User: What surface does this 66-residue minibinder cover on its target, human SPEG neighbor protein?

Target: MSKAAPAKKPVAVAPAPGCTLDINDPQVQSAAIRIQASYRGHRSRKELREKGPPRVLEPLKDVVLIEGSAAKLTCRISAFPDPFIRWSKDGKELRDGPKYRYVFEDPDVVALVVRDGELADLGQYSINVTNPFGQCSDSARILVEVPTKIQKGPDNTKARKGTTVTLTAEILGEPAPDVGWTKDGEDIEEDDRVFFEIGSTTTTLTIRRATPQDSGKYEVYVENSLGMDQSFARVDVA

Starting binder: QLPEPLRRLRDAGRLSQVEIHLYFERRWAELRARAPSMSRPERAAERAEIRSEREVAVAELAELQQ

Structure prediction before any mutation:
Amino acid sequence: MSKAAPAKKPVAVAPAPGCTLDINDPQVQSAAIRIQASYRGHRSRKELREKGPPRVLEPLKDVVLIEGSAAKLTCRISAFPDPFIRWSKDGKELRDGPKYRYVFEDPDVVALVVRDGELADLGQYSINVTNPFGQCSDSARILVEVPTKIQKGPDNTKARKGTTVTLTAEILGEPAPDVGWTKDGEDIEEDDRVFFEIGSTTTTLTIRRATPQDSGKYEVYVENSLGMDQSFARVDVA
Amino acid sequence: QLPEPLRRLRDAGRLSQVEIHLYFERRWAELRARAPSMSRPERAAERAEIRSEREVAVAELAELQQ
């Protein structure tokens, strides 16, 4: 155990299904990283020696996680004897490691760092704090921000006169992006023959009964409050 | 510079990344609802303004946290 020691290991409690976990078992307690007194000073040792169930002193708050960045959920707890800590996302336990890092700073502060943010990290995160006298929990949401991107643009297309042409793009973004299509730099005027649809992960432009006048340079563009992207495809109708 | 609702949060000590996110998503949704009745230059100008204001709000939050 070190002082302002940044090397404190996380406290993890992961009882197996069908397992009777005795939290007072010395091996169970020794298998977990315990919060210990630090040279930074707890509340008086008398206060920290108040045996009882854990309490949340400062609750978790929602945080924003930007794609590719990290976010930190932090709370303050009071727990004596030293507690076991379990973090979960949408009810599933999170393991300490490269993606999720358990963080302990002074016995009062417990946090989870979520690294390399991605859309799948959106959700509700919970902490469970357990000692021999009881348990407490808290939760908060991670909101994810993803600048919009076209993952796969439409392909160049050659078509015969009178056939149906479709151009499809795979898109992403959080929040869901606005989508537009242009031909030769002009926004597409939709009608029953030429129209586009916007799905959750795709957008598709449809040209029914194509004519040579439908030939040209087509663009799909996407935009959300965090960014924009575009992709081009040529259509040749003969 | 900082939009009025966010200034109120700042002055109350409650400005956060979450509040900035929620405010600008509301602004973007309102713009999306008006977009069919707007010209292309008007839409582009308002979109650019929202992104610029968001950058300012993020910068102001970073200053408060130093």
């Amino acid at each position: 155990m070190s002082k302002a020691a940044p090397a404190k290991k996380p406290v993890a409690v992961a009882p197996a299904p069908g397992c009777t976990l005795d939290i007072n078992d010395p091996q169970v307690q020794s298998a977990a990283i315990r919060i210990q007194a630090s040279y930074r000073g707890h509340r008086s040792r008398k206060e920290l020696r108040e045996k009882g169930p854990p309490r949340v002193l400062e609750p978790l708050k929602d945080v924003v996680l930007i794609e590719g960045s990290a976010a930190k959920l932090t709370c303050r707890i009071s727990a004596f004897p030293d507690p076991f800590i379990r973090w979960s996302k949408d009810g599933k336990e999170l393991r300490d490691g490269p993606k999720y890092r358990y963080v302990f700073e002074d016995p009062d502060v417990v946090a989870l760092v979520v690294r390399d943010g991605e859309l799948a990290d959106l959700g509700q995160y919970s902490i469970n704090v357990t000692n021999p006298f009881g348990q407490c929990s808290d939760s908060a949401r991670i909101l994810v921000e993803v600048p919009t991107k076209i993952q796969k643009g439409p392909d160049n297309t050659k078509a015969r006169k009178g056939t149906t042409v479709t151009l499809t793009a795979e898109i992403l973004g959080e929040p869901a992006p606005d989508v537009g299509w242009t031909k030769d730099g002009e926004d597409i005027e939709e009608d029953d023959r030429v129209f586009f649809e916007i799905g959750s992960t795709t957008t598709t432009l449809t040209i029914r009964r194509a004519t040579p006048q439908d030939s040209g340079k087509y663009e799909v563009y996407v935009e959300n409050s965090l960014g924009m992207d575009q992709s081009f495809a040529r259509v040749d109708v003969a | 510079q900082l939009p009025e609702p966010l200034r109120r949060l700042r002055d109350a000590g409650r400005l956060s990344q979450v509040e900035i996110h929620l405010y600008f998503e509301r602004r973007w949704a309102e713009l999306r609802a008006r977009a069919p009745s707007m010209s292309r230059p008007e839409r582009a100008a308002e979109r650019a303004e929202i992104r610029s204001e968001r950058e300012v709000a993020v910068a102001e939050l970073a200053e408060l946290q130093q």

Advisor: It covers an acidic stretch of strands and loops, including the target's Asp62, Glu145, Asp178, Asp187 and Glu223, with a hydrophobic patch at Val63, Val64 and Leu143. The binder's second and third helices lie across it. All structures and binding changes here are computed by a model, not measured.

User: The binder's Arg32, in the second helix, forms a salt bridge with target Asp178 and a hydrogen bond to the Ala176 backbone. Is the target predicted to be bound less tightly after mutating arginine 32 to tyrosine?

Advisor: No, about equally tightly in the prediction. Tyrosine rests against target Pro177 and Asp178, and binder Trp28 picks up the bond to Ala176, which may offset the lost charge pairing.

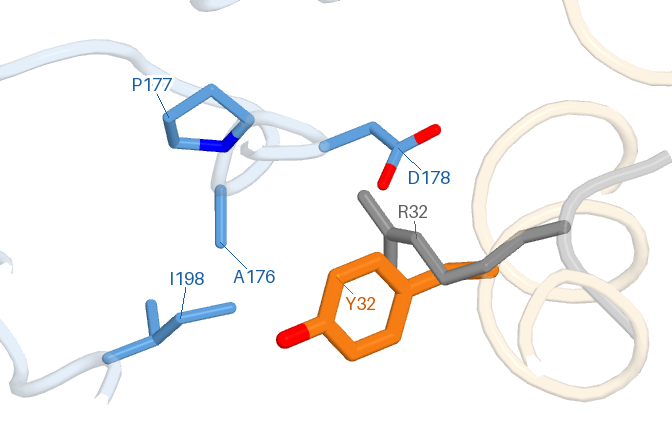
Arginine 32 to tyrosine, with the old side chain gray, the new one orange, and target Ala176, Pro177, Asp178 and Ile198 blue. These views use one predicted model apiece and draw its polar contacts as dashes; the text goes by what most predictions agree on, which may be fewer bonds.

User: Does the modelled binder do better with arginine 32 to lysine instead?

Advisor: No, about the same. Lysine gives up the backbone bond but keeps the salt bridge to target Asp178, probably enough here. The starting design remains the parent, the best so far.

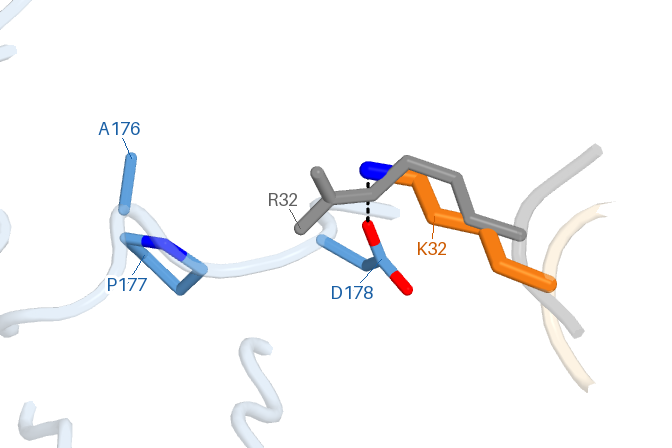
Arginine 32 to lysine, beside target Ala176, Pro177 and Asp178.

User: Binder Val18 nestles against target Asp62, Val63 and Leu143, while Arg47, in the third helix, pairs with Asp178 and Glu223. Is weaker binding predicted for valine 18 to aspartate plus arginine 47 to asparagine?

Advisor: Yes, far weaker binding is predicted, and the model cannot place this variant reliably. Putting a negative charge near target Asp62 and removing salt bridges could both hurt, but their effects cannot be separated.

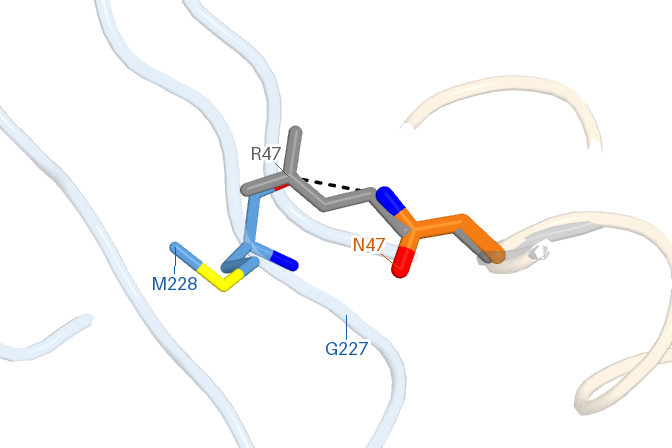
Arginine 47 to asparagine, with the old binder overlaid on the new pose near target Gly227 and Met228.

User: Binder Trp28, in the second helix, hydrogen-bonds to target Asp178 and lies against Glu223, Asn224 and Ser225. Arg51, in the third, pairs with Glu223 and touches Ser225. Would tryptophan 28 to glutamate with arginine 51 to valine be predicted to bind better or worse than the parent?

Advisor: Far worse, by the prediction, with no dependable arrangement. Losing a large ring and a positive charge while adding an acid plausibly suits this acidic surface poorly.

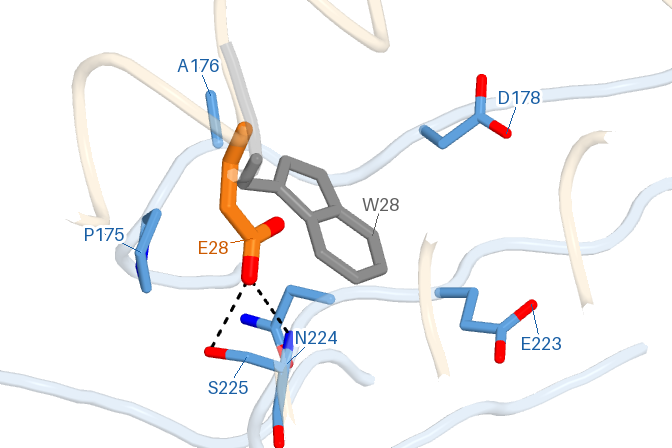
Tryptophan 28 to glutamate, near target Asp178, Glu223, Asn224 and Ser225.

User: Does tryptophan 28 to tyrosine alone strengthen predicted binding?

Advisor: No, predicted binding gets weaker, and the binder's placement is uncertain. Being aromatic seems insufficient; tryptophan's broader ring may cover target Glu223 to Ser225 better.

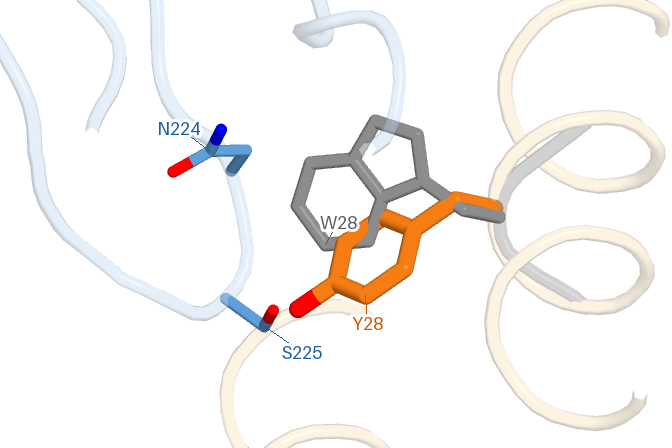
Tryptophan 28 to tyrosine, with the old binder overlaid on the new pose near target Asn224 and Ser225.

User: Arg40, in the binder's third helix, pairs with target Asp187 and hydrogen-bonds to the Gly185 backbone. Will the modelled hold be looser after arginine 40 to lysine?

Advisor: No, it is predicted to be tighter, and this variant becomes the parent. Lysine keeps the Asp187 salt bridge without the backbone bond. Elsewhere, binder Trp28 gains a bond to target Ala176 and binder Ile50 meets Ser225, while binder Arg43 lets go of Asp187. The benefit may come from these shifts, since the local contacts do not explain it.

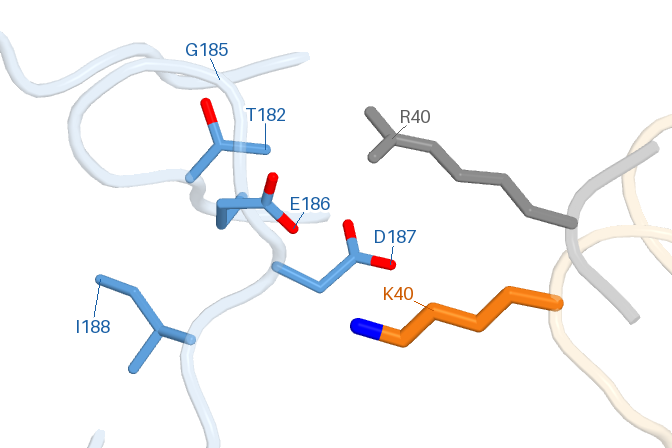
Arginine 40 to lysine, beside target Gly185, Glu186 and Asp187.

User: Binder Arg51 now pairs with target Glu223 and touches Ser225 and Gly227. Is computed binding better with arginine 51 to asparagine?

Advisor: No, it is computed to be far worse, and no trustworthy complex emerges. Short, neutral asparagine probably lacks the reach and charge to hold Glu223.

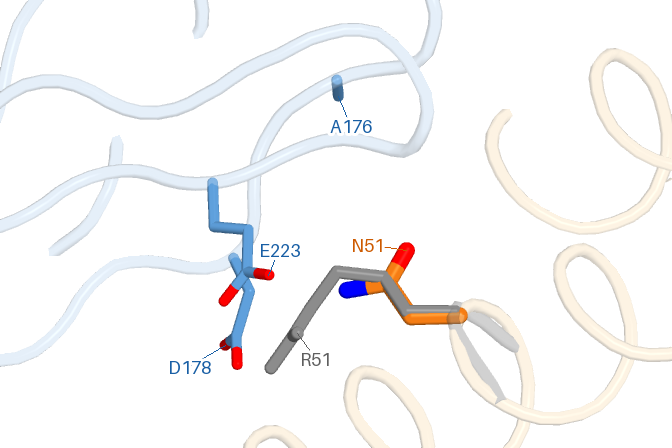
Arginine 51 to asparagine, with the old binder overlaid on the new pose near target Ala176, Asp178 and Glu223.

User: Leu22, in the binder's second helix, only grazes target Leu143, and binder Arg32 still engages Ala176 and Asp178. Would one expect leucine 22 to arginine with arginine 32 to lysine to bind less well?

Advisor: No, one would expect better binding, and both mutations carry forward. Arg22 forms a salt bridge with target Asp62, while Lys32 keeps the one with Asp178. The added bridge is a plausible reason, as lysine alone changed little earlier, but Arg22 is not tested by itself.

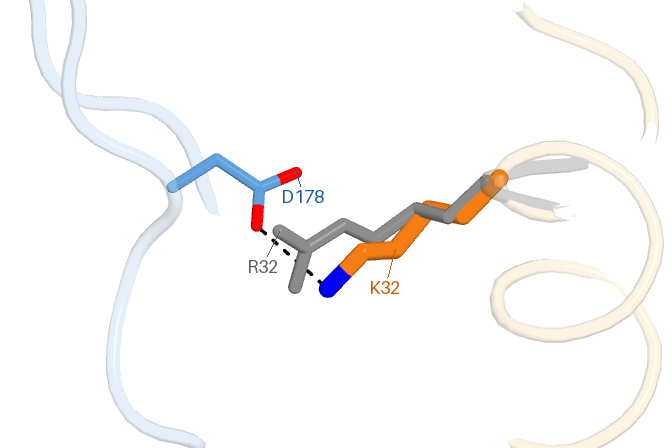
Arginine 32 to lysine, with the old binder overlaid on the new pose near target Asp178.

User: Binder Arg47 bridges target Asp178 and Glu223. Would arginine 47 to lysine be expected to bind better or worse?

Advisor: Better than the parent in the model, so it takes over. Lysine pairs only with Glu223, while binder Arg51 gains hydrogen bonds to the backbone of target Asn224, Ser225 and Gly227. The smaller side chain may let its neighbor settle against that loop.

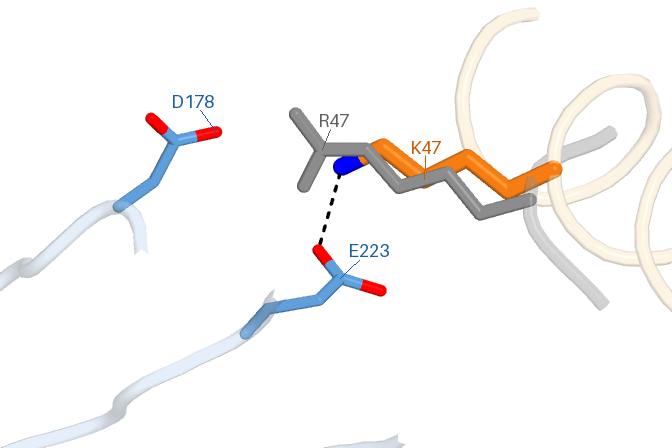
Arginine 47 to lysine, beside target Asp178 and Glu223.

User: Binder Arg22 pairs with target Asp62, and binder Trp28 covers Glu223 to Ser225. Does arginine 22 to alanine with tryptophan 28 to leucine strengthen predicted binding?

Advisor: No, predicted binding gets much weaker, with no convincing placement. The variant removes both a salt bridge and a broad ring, and either loss could contribute.

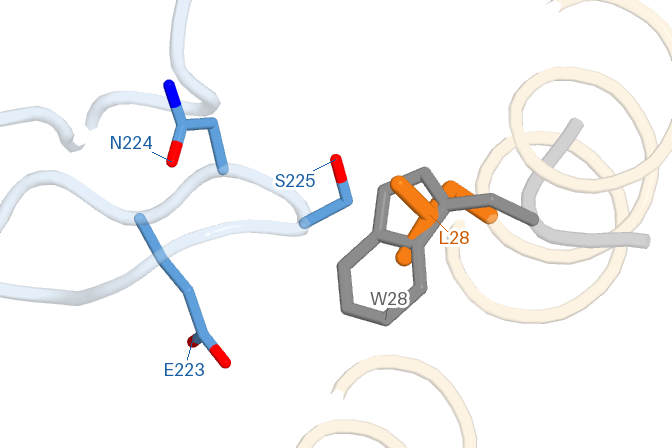
Tryptophan 28 to leucine, near target Glu223, Asn224 and Ser225.

User: Binder Trp28 and Arg51 both engage the target around Glu223 to Ser225. Will the target be held less tightly in the model after tryptophan 28 to lysine and arginine 51 to threonine?

Advisor: Yes, far less tightly, as modelled. The binder sits differently, with Lys28 near the like charge of target Arg101 and Thr51 just brushing target Pro98. Together the mutations probably remove its anchorage at the original site.

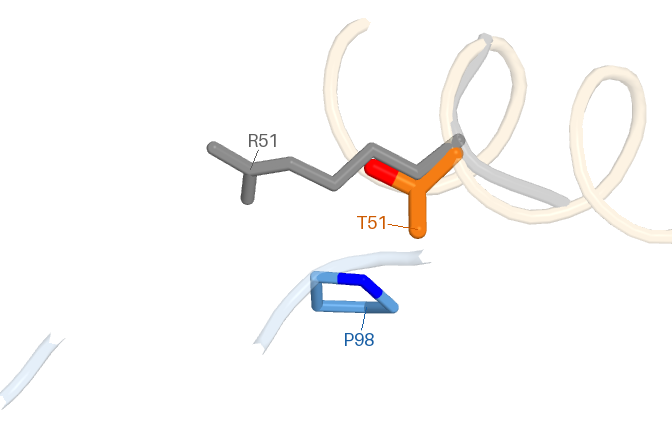
Arginine 51 to threonine, with the old binder overlaid on the new pose near target Pro98.

User: Binder Lys32 pairs with target Asp178. Is predicted binding better on reverting lysine 32 to arginine?

Advisor: No, it is predicted to be worse. That bridge survives and binder Lys47 also reaches Asp178, but binder Arg51 loses its Glu223 bridge and Asn224 bond, and binder Val18 leaves Val64. Arginine and lysine were comparable here in the starting design, so the preference seems to depend on the other mutations.

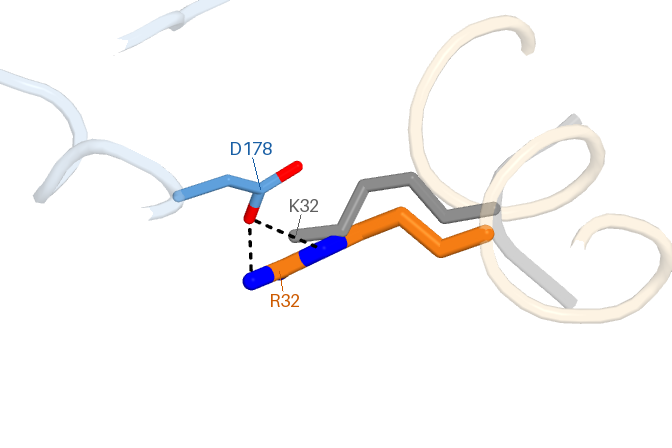
Lysine 32 to arginine, beside target Asp178.

User: His21, in the binder's second helix, touches target Val64 and hydrogen-bonds to Glu145, while binder Trp28 covers Glu223 to Ser225. Would histidine 21 to arginine with tryptophan 28 to tyrosine be expected to bind less well than the parent?

Advisor: Yes, far weaker binding is predicted, with no reliable placement. Tyrosine alone was unfavorable earlier, so it probably contributes; the share due to Arg21 is unknown.

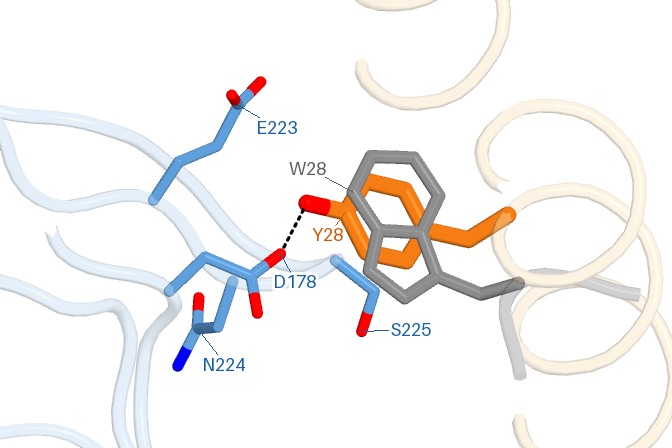
Tryptophan 28 to tyrosine, near target Asp178, Glu223, Asn224 and Ser225.

User: Ala62, in the binder's third helix, makes no lasting target contact, and binder Lys32 pairs with target Asp178. Would alanine 62 to lysine combined with lysine 32 to arginine be predicted to bind better or worse?

Advisor: Worse in the prediction, so the parent stays. Lys62 finds no steady partner, and Arg32 pairs with target Asp178. Binder Arg51 again loses backbone bonding and binder Val18 again leaves target Val64, suggesting a cost like that of the reversion alone.

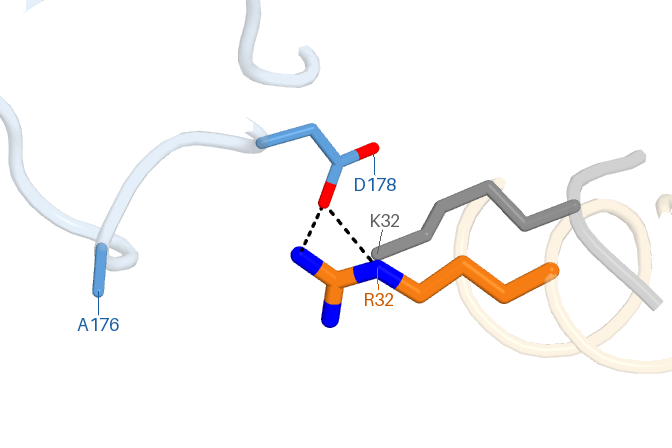
Lysine 32 to arginine, beside target Ala176 and Asp178.

User: Which design comes out best, and what does this target want?

Advisor: The best carries leucine 22 to arginine and arginines 32, 40 and 47 to lysine. It is predicted to bind far better than the start, with a confidently modelled interface.

Final binder: QLPEPLRRLRDAGRLSQVEIHRYFERRWAELKARAPSMSKPERAAEKAEIRSEREVAVAELAELQQ

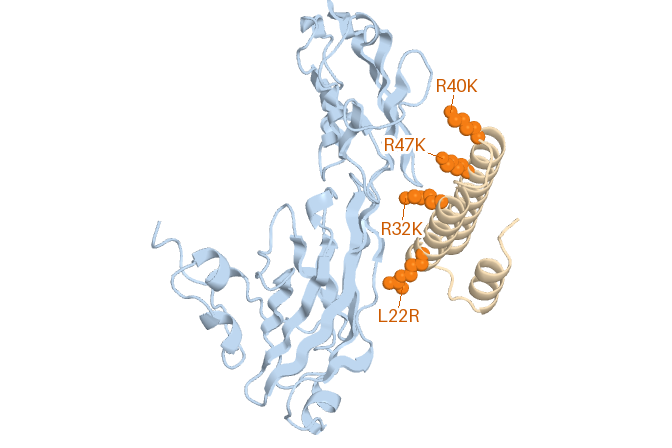
The final complex, with the target pale blue, the binder pale orange and the side chains that differ from the start as orange spheres.

The predictions favor positive side chains placed opposite the target's acids: binder Arg22 at Asp62, Lys32 at Asp178, Lys40 at Asp187, Lys47 and Arg51 at Glu223, and Arg54 at Glu145. Lysine suits positions 40 and 47, and position 32 once the other mutations are present. Binder Val18 and His21 cover the hydrophobic patch, though neither is tested alone.

Above all, the predictions favor keeping the broad ring of Trp28 and the long, charged Arg51 against the target's Glu223 to Gly227 segment, since every variant replacing either fares worse. They argue against trading these for smaller residues or bringing acids to this surface, and show no evident gain from extra charge that lacks a partner.